Engineer: The site features a phenylalanine in a loop of our target, a DUF3467 domain-containing protein from candidate division Zixibacteria.

The target sequence is: MDLKQQQRRINVELGEKESEGIYSNLALISHSPSEFIIDFARVMPGVQKTKVYARIVMTPAHARMLLSALEENIKKFEGQFGPIKIFGKEEKEKGIGFQAQKGE

The starting minibinder, 84 residues long, is: SPITLDEMKDAMYERAKKVGEENGVNKGHVMQLLFIYIDMLYPAEDSEIEKLLSELKSNLEGMGVSEEIAEKVADIFRELVAER

Here is the predicted structure of the unmutated complex.
């Protein structure tokens, strides 16, 4: 979901402070019966204690919807820029046998 | 011949799959951590390896991975780093 779609459905404002962003390379997810908690942390070499820089709390329903929205955006990204390579698995799967599906 | 970064990622993925199967451990959290540490360990100077592995073990234990399994993961990394 891009900013154009968000503006058409709801009015969204990004504050100047929030536009700076927070770098995170680790998301730690936990829950209670009523809430999901997503802690965005940053692992850095030479730093023994990993710090959480943002804690997001949402309902289970909103967490499930977030999962769907993220998956859709990843599919769009991969359609434009190719498979996201995490452990080299994607290149091996493309080279193993017949072409699975390339049409997008 | 020395393994590439991509080969190290593949080897780690294959050997470490079972780490996330430990009860009470979120598989996705562990895999994120391993992905991060592969990128840090592959280019690291030999003198930095044990410090980075100590940090990895501490983070794994903080995620609920047992000390025994965390050490086993560190051993896998030692073997793979030696092959780079």
């Amino acid at each position: 979901m891009d900013l154009k779609q968000q503006q058409r459905r709801i009015n969204v404002e990004l504050g100047e402070k929030e536009s700076e962003g927070i770098y995170s390379n680790l998301a730690l997810i936990s829950h209670s019966p009523s809430e999901f908690i997503i802690d965005f942390a940053r692992v850095m070499p030479g730093v023994q204690k990993t710090k959480v820089y943002a804690r997001i709390v949402m309902t289970p329903a909103h967490a499930r919807m977030l999962l769907s929205a993220l998956e859709e955006n990843i599919k769009k990204f991969e359609g434009q820029f190719g498979p996201i390579k995490i452990f080299g698995k994607e290149e091996k799967e493309k080279g193993i046998g017949f072409q699975a599906q390339k049409g997008e | 011949s020395p393994i590439t970064l991509d080969e190290m990622k593949d080897a780690m993925y294959e050997r470490a799959k079972k780490v996330g199967e430990e009860n009470g451990v979120n598989k996705g959290h562990v895999m994120q951590l391993l992905f991060i540490y592969i990128d840090m360990l592959y280019p690291a100077e030999d003198s930095e390896i044990e410090k980075l592995l100590s940090e990895l073990k501490s983070n794994l234990e903080g995620m609920g991975v047992s000390e025994e399994i965390a050490e086993k993961v560190a051993d896998i990394f030692r073997e793979l780093v030696a092959e780079r």

How do they meet?

Analyst: Every structure and binding outcome here is computed, not measured. That phenylalanine, target Phe87, lies against binder helices 1 and 2. Helix 2 also meets the target strand from Asn25 to Ile29 and, with helix 3, the target loop from Val43 to Thr50. Each design is built on and compared with the baseline, the best so far.

Engineer: How's binding affected by H29V+F35I?

Analyst: Negatively, the predictions say. On binder helix 2, Val29 still touches target Leu28 but cannot make histidine's hydrogen bond to the target's Ile29 backbone. Binder Ile35 keeps the old contacts, so that missing bond is a plausible cause.

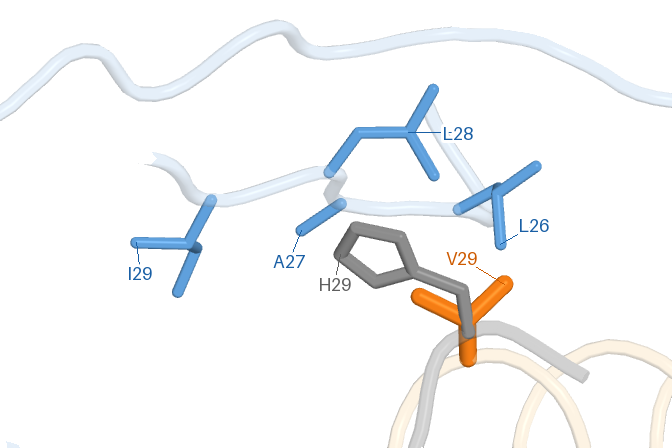
H29V is shown with target Leu26 to Ile29, the old side chain gray, the new one orange and the target blue. Dashes in these pictures mark polar contacts in a single prediction; the discussion ignores those that don't recur across predictions.

Engineer: Does K9Y+Q32I+E55Q+S58N impair binding?

Analyst: Yes, predicted binding is severely impaired. The binder cannot be placed reliably, so its new contacts are unknown. Binder Gln32 hydrogen-bonds to the target's Ala27 backbone in the baseline, which isoleucine's side chain cannot do.

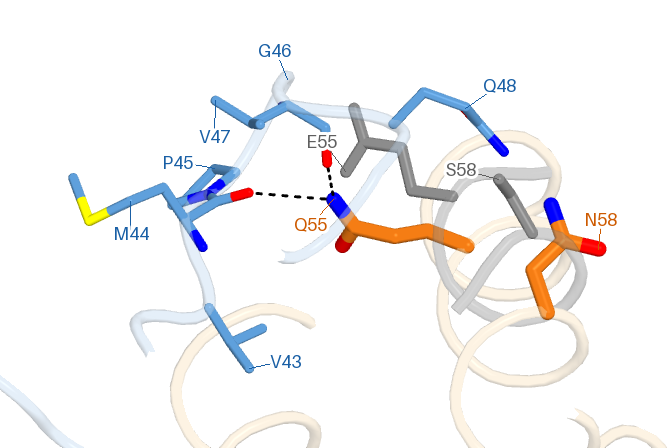
E55Q+S58N is shown with target Val43 to Gln48.

Engineer: Should I expect Y13K+H29Y+M40F+K51Q to leave binding intact, or change it?

Analyst: Expect a change for the worse. The binder gives up Tyr13, which rests against target Phe87 and Lys89, as well as its own His29. The new arrangement is too uncertain to assign blame.

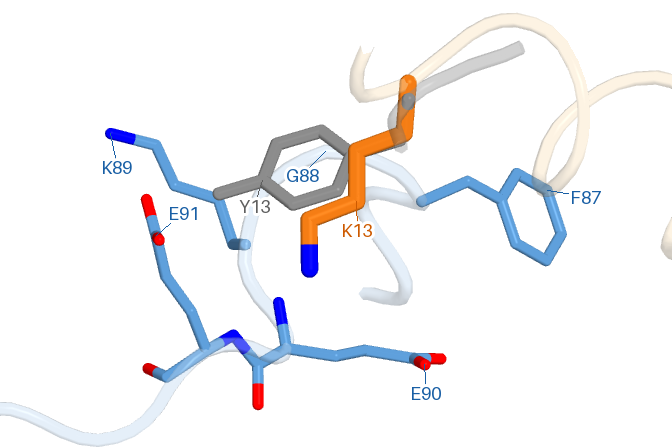
Y13K is shown with target Phe87 to Glu91.

Engineer: Is it true that K9I+H29E would leave binding unaffected?

Analyst: No, predicted binding drops, and no dependable complex emerges. Binder Lys9 normally lies along target Phe87. A charged glutamate may also suit the greasy target Leu28 poorly, though that is inference.

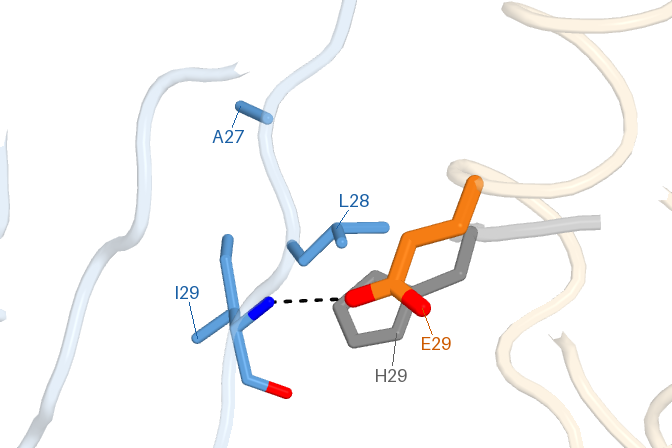
H29E is shown with target Ala27, Leu28 and Ile29.

Engineer: How's binding affected by F35G+I38N+N59D+M63L?

Analyst: It isn't, really, in the predictions, so the baseline stays. Binder positions 35 and 38 let go of target Phe87, Asp59 only grazes target Thr50, and position 63 shifts from target Leu26 to Leu28. The contacts don't explain why these losses are tolerated.

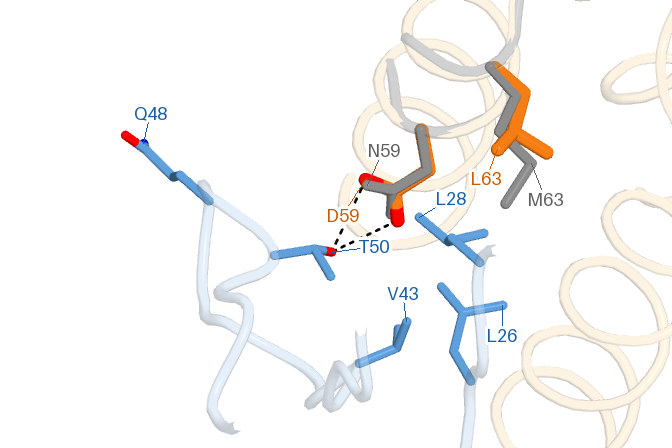
N59D+M63L is shown with target Leu26, Leu28, Val43 and Thr50.

Engineer: Does H29M+F35L+I36S+E55Y impair binding?

Analyst: Yes, computed binding falls sharply, with no trustworthy placement. In the baseline, binder His29 and Glu55 hydrogen-bond to the target backbone at Ile29 and Gly46, while Ile36 covers target Asn25 and Val43. Disturbing strand and loop together may be costly.

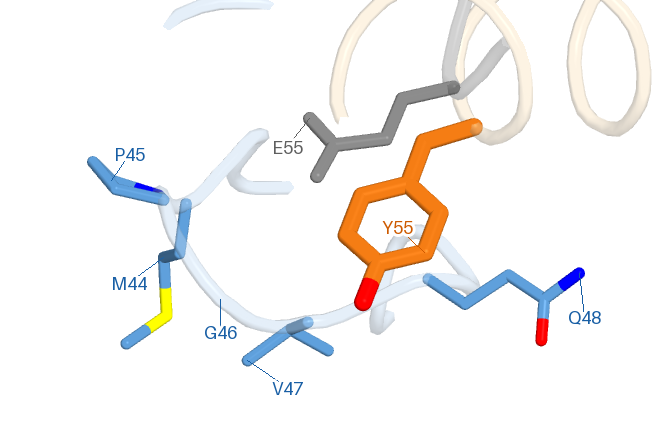
E55Y is shown with target Met44 to Gln48.

Engineer: Should I expect D6S+K9L+H29Q+Y42F to leave binding intact, or change it?

Analyst: Expect it to worsen. Serine cannot keep binder Asp6's salt bridge to target Lys85, and glutamine may fit the target strand less well than histidine. With the geometry unresolved, both are conjecture.

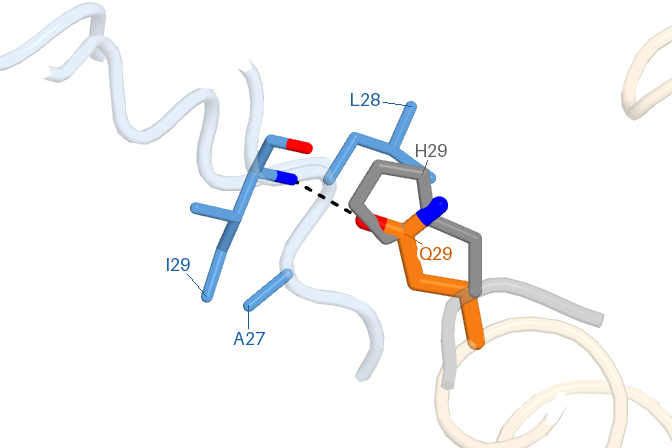
H29Q is shown with target Ala27, Leu28 and Ile29.

Engineer: Is it true that D6S+Q32H+K51R+S58D would leave binding unaffected?

Analyst: No, predicted binding drops steeply, and the binder's position is uncertain. The salt bridge is again forfeited, and histidine, although polar, may not reach the target's Ala27 backbone as glutamine does.

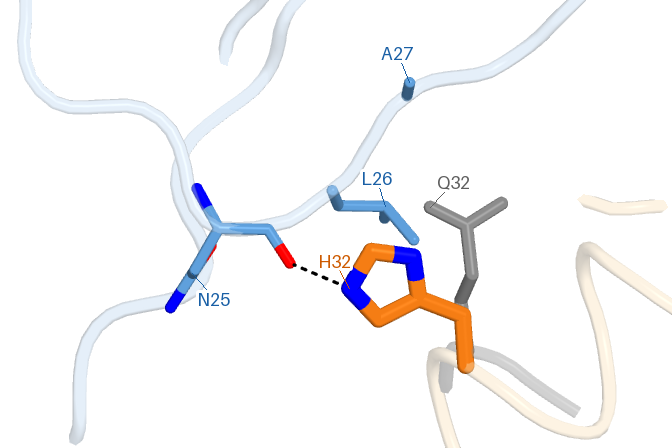
Q32H is shown with target Asn25, Leu26 and Ala27.

Engineer: How's binding affected by I36N+I38T?

Analyst: Hardly at all, as modelled, so neither is kept. Binder Asn36 trades contact with target Val43 for a hydrogen bond to the target's Asn25 backbone. That may offset binder position 38 leaving target Phe87 and Asp6 losing its salt bridge.

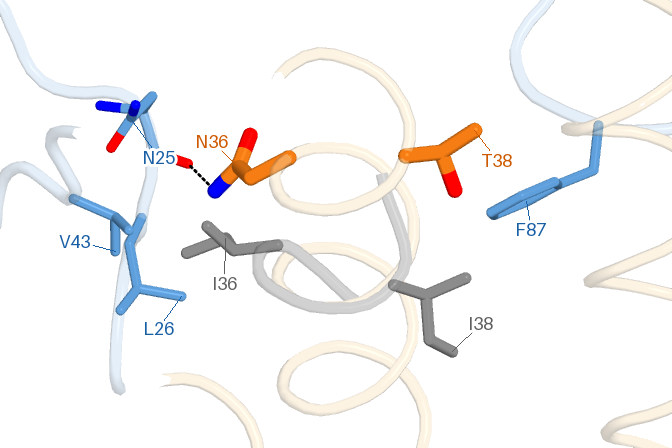
I36N+I38T is shown with target Asn25, Leu26, Val43 and Phe87.

Engineer: Does D10L+Y13F+I36L+E55D impair binding?

Analyst: No, predicted binding is left intact, and the baseline stands. Binder Leu36 covers target Asn25 and Val43 as isoleucine does. Binder positions 10, 13 and 55 lose hydrogen bonds to target Phe87, Lys89 and Gly46 respectively, suggesting those are dispensable here.

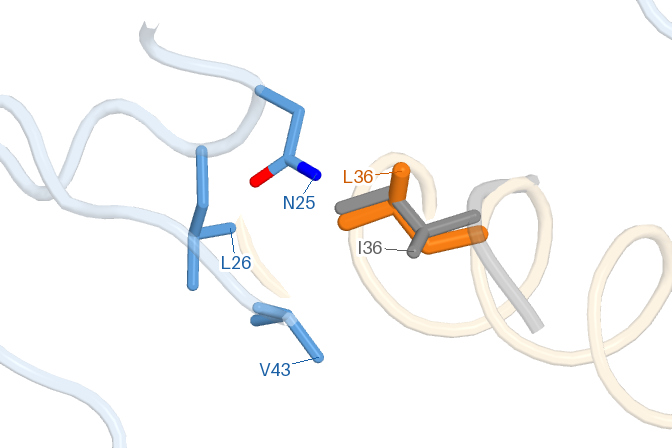
I36L is shown with target Asn25, Leu26 and Val43.

Engineer: Should I expect H29F+Q32V+M40F+E55T to leave binding intact, or change it?

Analyst: Expect it to get much worse. There is no reliable structure to inspect, but the side chains of binder Phe29 and Val32 cannot hydrogen-bond to the target strand, which probably contributes.

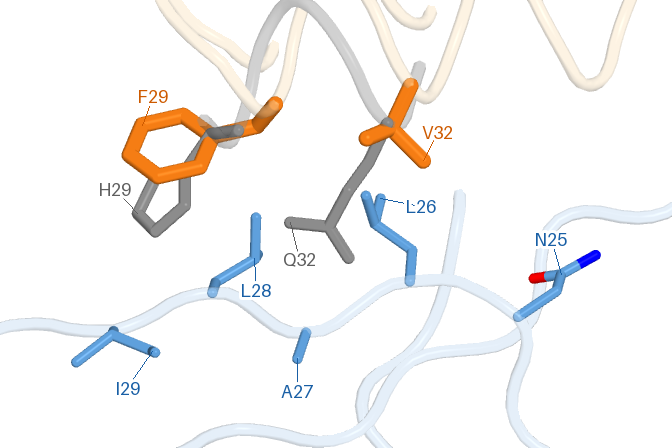
H29F+Q32V is shown with target Asn25 to Ile29.

Engineer: Is it true that N23S+F35L+I36V+M40F would leave binding unaffected?

Analyst: No, predicted binding rises, and this becomes the baseline. Where binder Met40 meets only target Pro45, Phe40 spreads across Val43, Met44 and Pro45, a nonpolar surface suited to a ring. Binder Val36 keeps the old contacts, Leu35 retains target Phe87 but not Ile86, and Ser23 has no lasting contact. The ring is a likely contributor, though it is not isolated and also appears in earlier designs that fare worse.

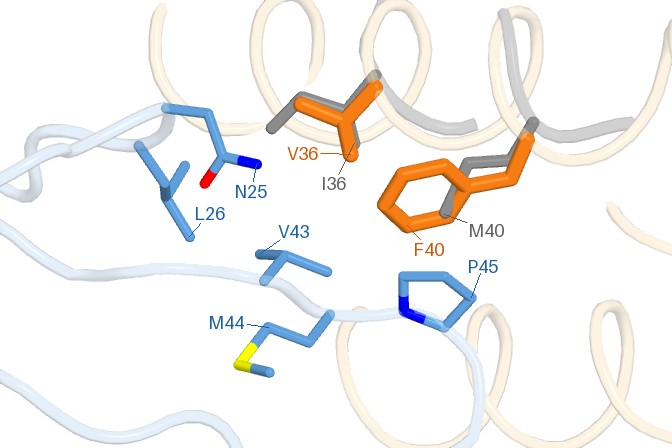
M40F+I36V is shown with target Asn25, Leu26 and Val43 to Pro45.

Engineer: How's binding affected by H29N+M31I+V36I+F40D?

Analyst: Negatively, by prediction. Binder Asn29 preserves the strand hydrogen bond and Ile36 adds target Pro45, but Asp40 loses target Val43 and Met44. A small, charged side chain probably suits that patch poorly.

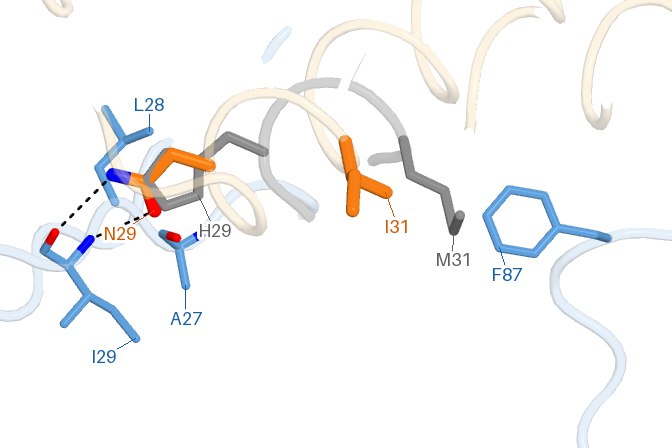
H29N+M31I is shown with target Ala27 to Ile29 and Phe87.

Engineer: Does K9V+Q32V+L35I+N59T impair binding?

Analyst: Yes, modelled binding suffers greatly, and the new contacts cannot be established. Losing binder Gln32's bond to target Ala27 is again a suspect, though binder Asn59, which bonds to target Thr50, goes too.

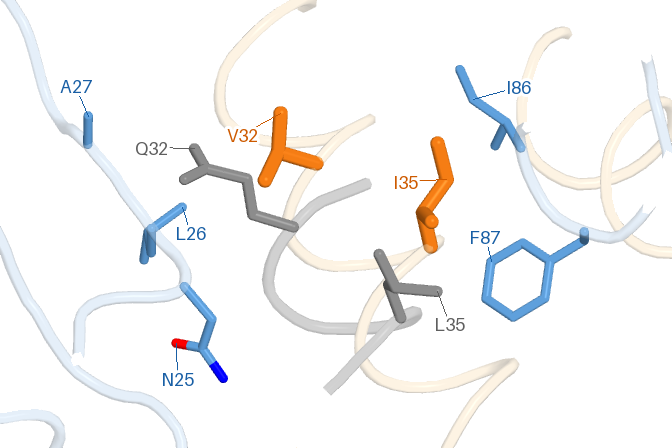
Q32V+L35I is shown with target Asn25 to Ala27, Ile86 and Phe87.

Engineer: Should I expect D6G+Y13G+H29N+N59Y to leave binding intact, or change it?

Analyst: Expect a decline. Binder Tyr59 gains hydrogen bonds to the target backbone at Val47 and Lys49, but the glycines remove the salt bridge to target Lys85 and the ring over target Phe87. Those losses, perhaps with a floppier helix 1, may outweigh the gain.

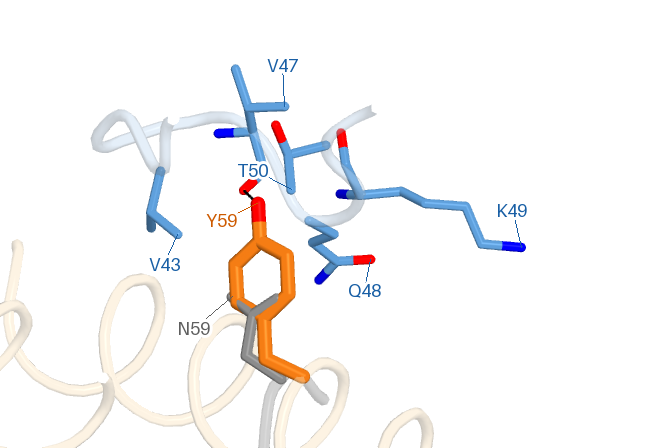
N59Y is shown with target Val43 and Val47 to Thr50.

Engineer: Is it true that M31I+K51Q+L56M+S58T would leave binding unaffected?

Analyst: No, computed binding rises, and all four join the baseline. On binder helix 3, Lys51 and Ser58 only brush the target, whereas Gln51 and Thr58 hydrogen-bond to target Gln48, whose amide can both donate and accept. Binder Ser54 adds a backbone hydrogen bond there. Binder Ile31 and Met56 make no lasting target contact, but could help indirectly.

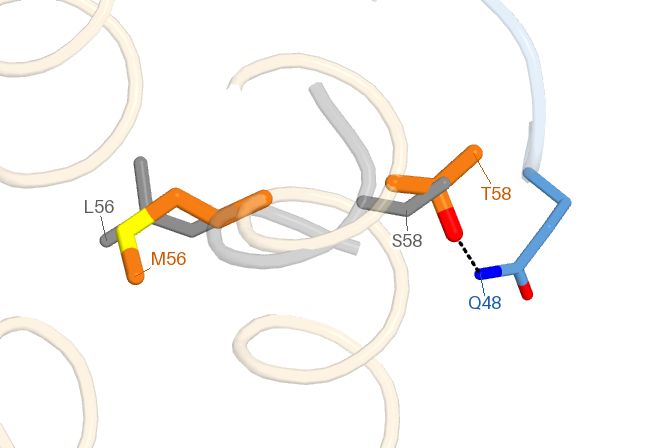
S58T+L56M is shown with target Gln48.

Engineer: How's binding affected by F40M+S54N+E55W+N59S?

Analyst: Very negatively, in the predictions. Binder Met40 reaches only target Pro45, while Asn54, Trp55 and Ser59 lose the hydrogen bonds to target Gln48, Gly46 and Thr50 respectively. The hold on that whole loop seems to loosen.

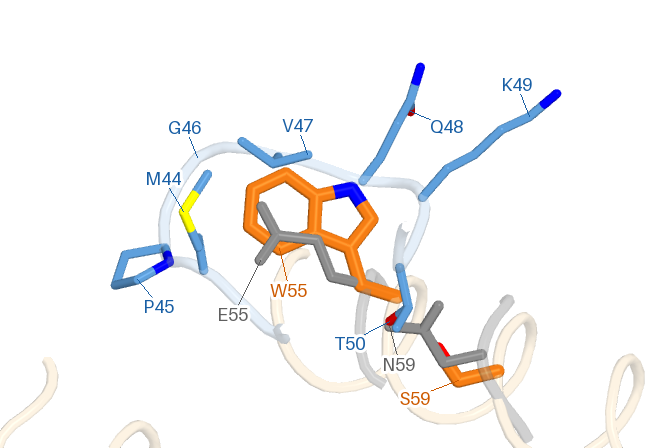
E55W+N59S is shown with target Met44 to Thr50.

Engineer: Does I38A+I76L impair binding?

Analyst: No, it improves predicted binding, and both enter the baseline. Neither binder position, on helices 2 and 4, steadily touches the target before or after. Elsewhere, binder Glu14 gains a hydrogen bond to the target's Lys89 backbone, and binder Met63 meets target Leu26. Internal repacking is possible, but the contacts don't establish it.

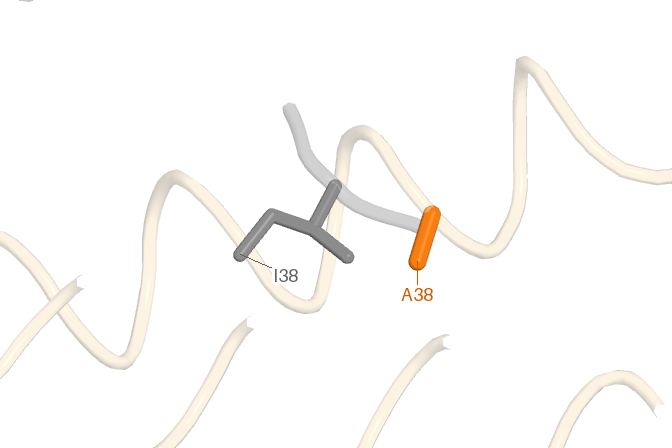
I38A is shown with no target residue near enough to draw.

Engineer: Should I expect E14G+F40I+E55D+N59K to leave binding intact, or change it?

Analyst: Expect it to weaken. Binder Gly14 loses target Gly88 and Lys89, Ile40 keeps only target Pro45, and the shorter Asp55 no longer reaches target Gly46. Binder Lys59 bonds to the target's Gln48 backbone instead of Thr50. Any of these could contribute.

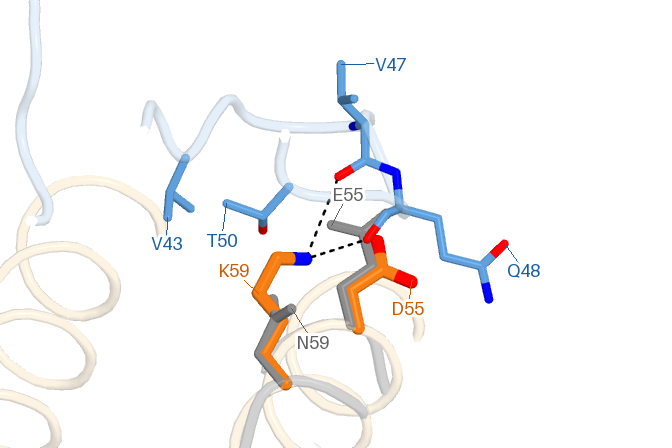
N59K+E55D is shown with target Val43, Val47, Gln48 and Thr50, the old binder laid onto the new pose.

Engineer: Which design comes out best overall?

Analyst: The one carrying N23S+M31I+F35L+I36V+I38A+M40F+K51Q+L56M+S58T+I76L. It is predicted to bind far better than the start, with a confidently modelled interface.

Its sequence is: SPITLDEMKDAMYERAKKVGEESGVNKGHVIQLLLVYADFLYPAEDSEIEQLLSEMKTNLEGMGVSEEIAEKVADLFRELVAER

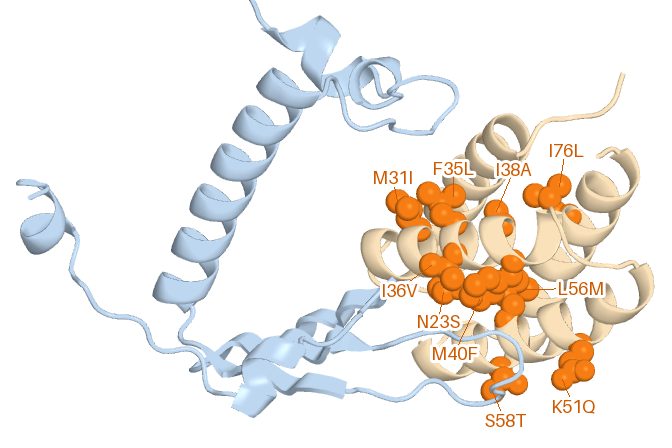
The final complex is shown with the target pale blue, the binder pale orange and side chains that differ from the start as orange spheres.

Engineer: What does this target want from a binder?

Analyst: Along the strand, the predictions favor binder His29 and Gln32, which hydrogen-bond to the target backbone at Ile29 and Ala27. Every design replacing either fares worse, and far worse for Gln32, though always with other replacements present.

Over target Val43 to Pro45, they favor an aromatic Phe40 on the binder, with position 36 more permissive. Further along that loop, they favor polar binder residues: Ser54 and Thr58 for target Gln48, Glu55 for target Gly46, and Asn59 for target Thr50.

Around target Phe87, they favor the long chain of binder Lys9 and a ring at position 13, flanked by Asp6 pairing with target Lys85 and Glu14 reaching the target's Lys89 backbone. Bulk at binder positions 35 and 38 appears optional.

They argue against nonpolar side chains at binder positions 29 and 32, glycines on the contact face of helix 1, and giving up Phe40 together with the hydrogen bonds from helix 3.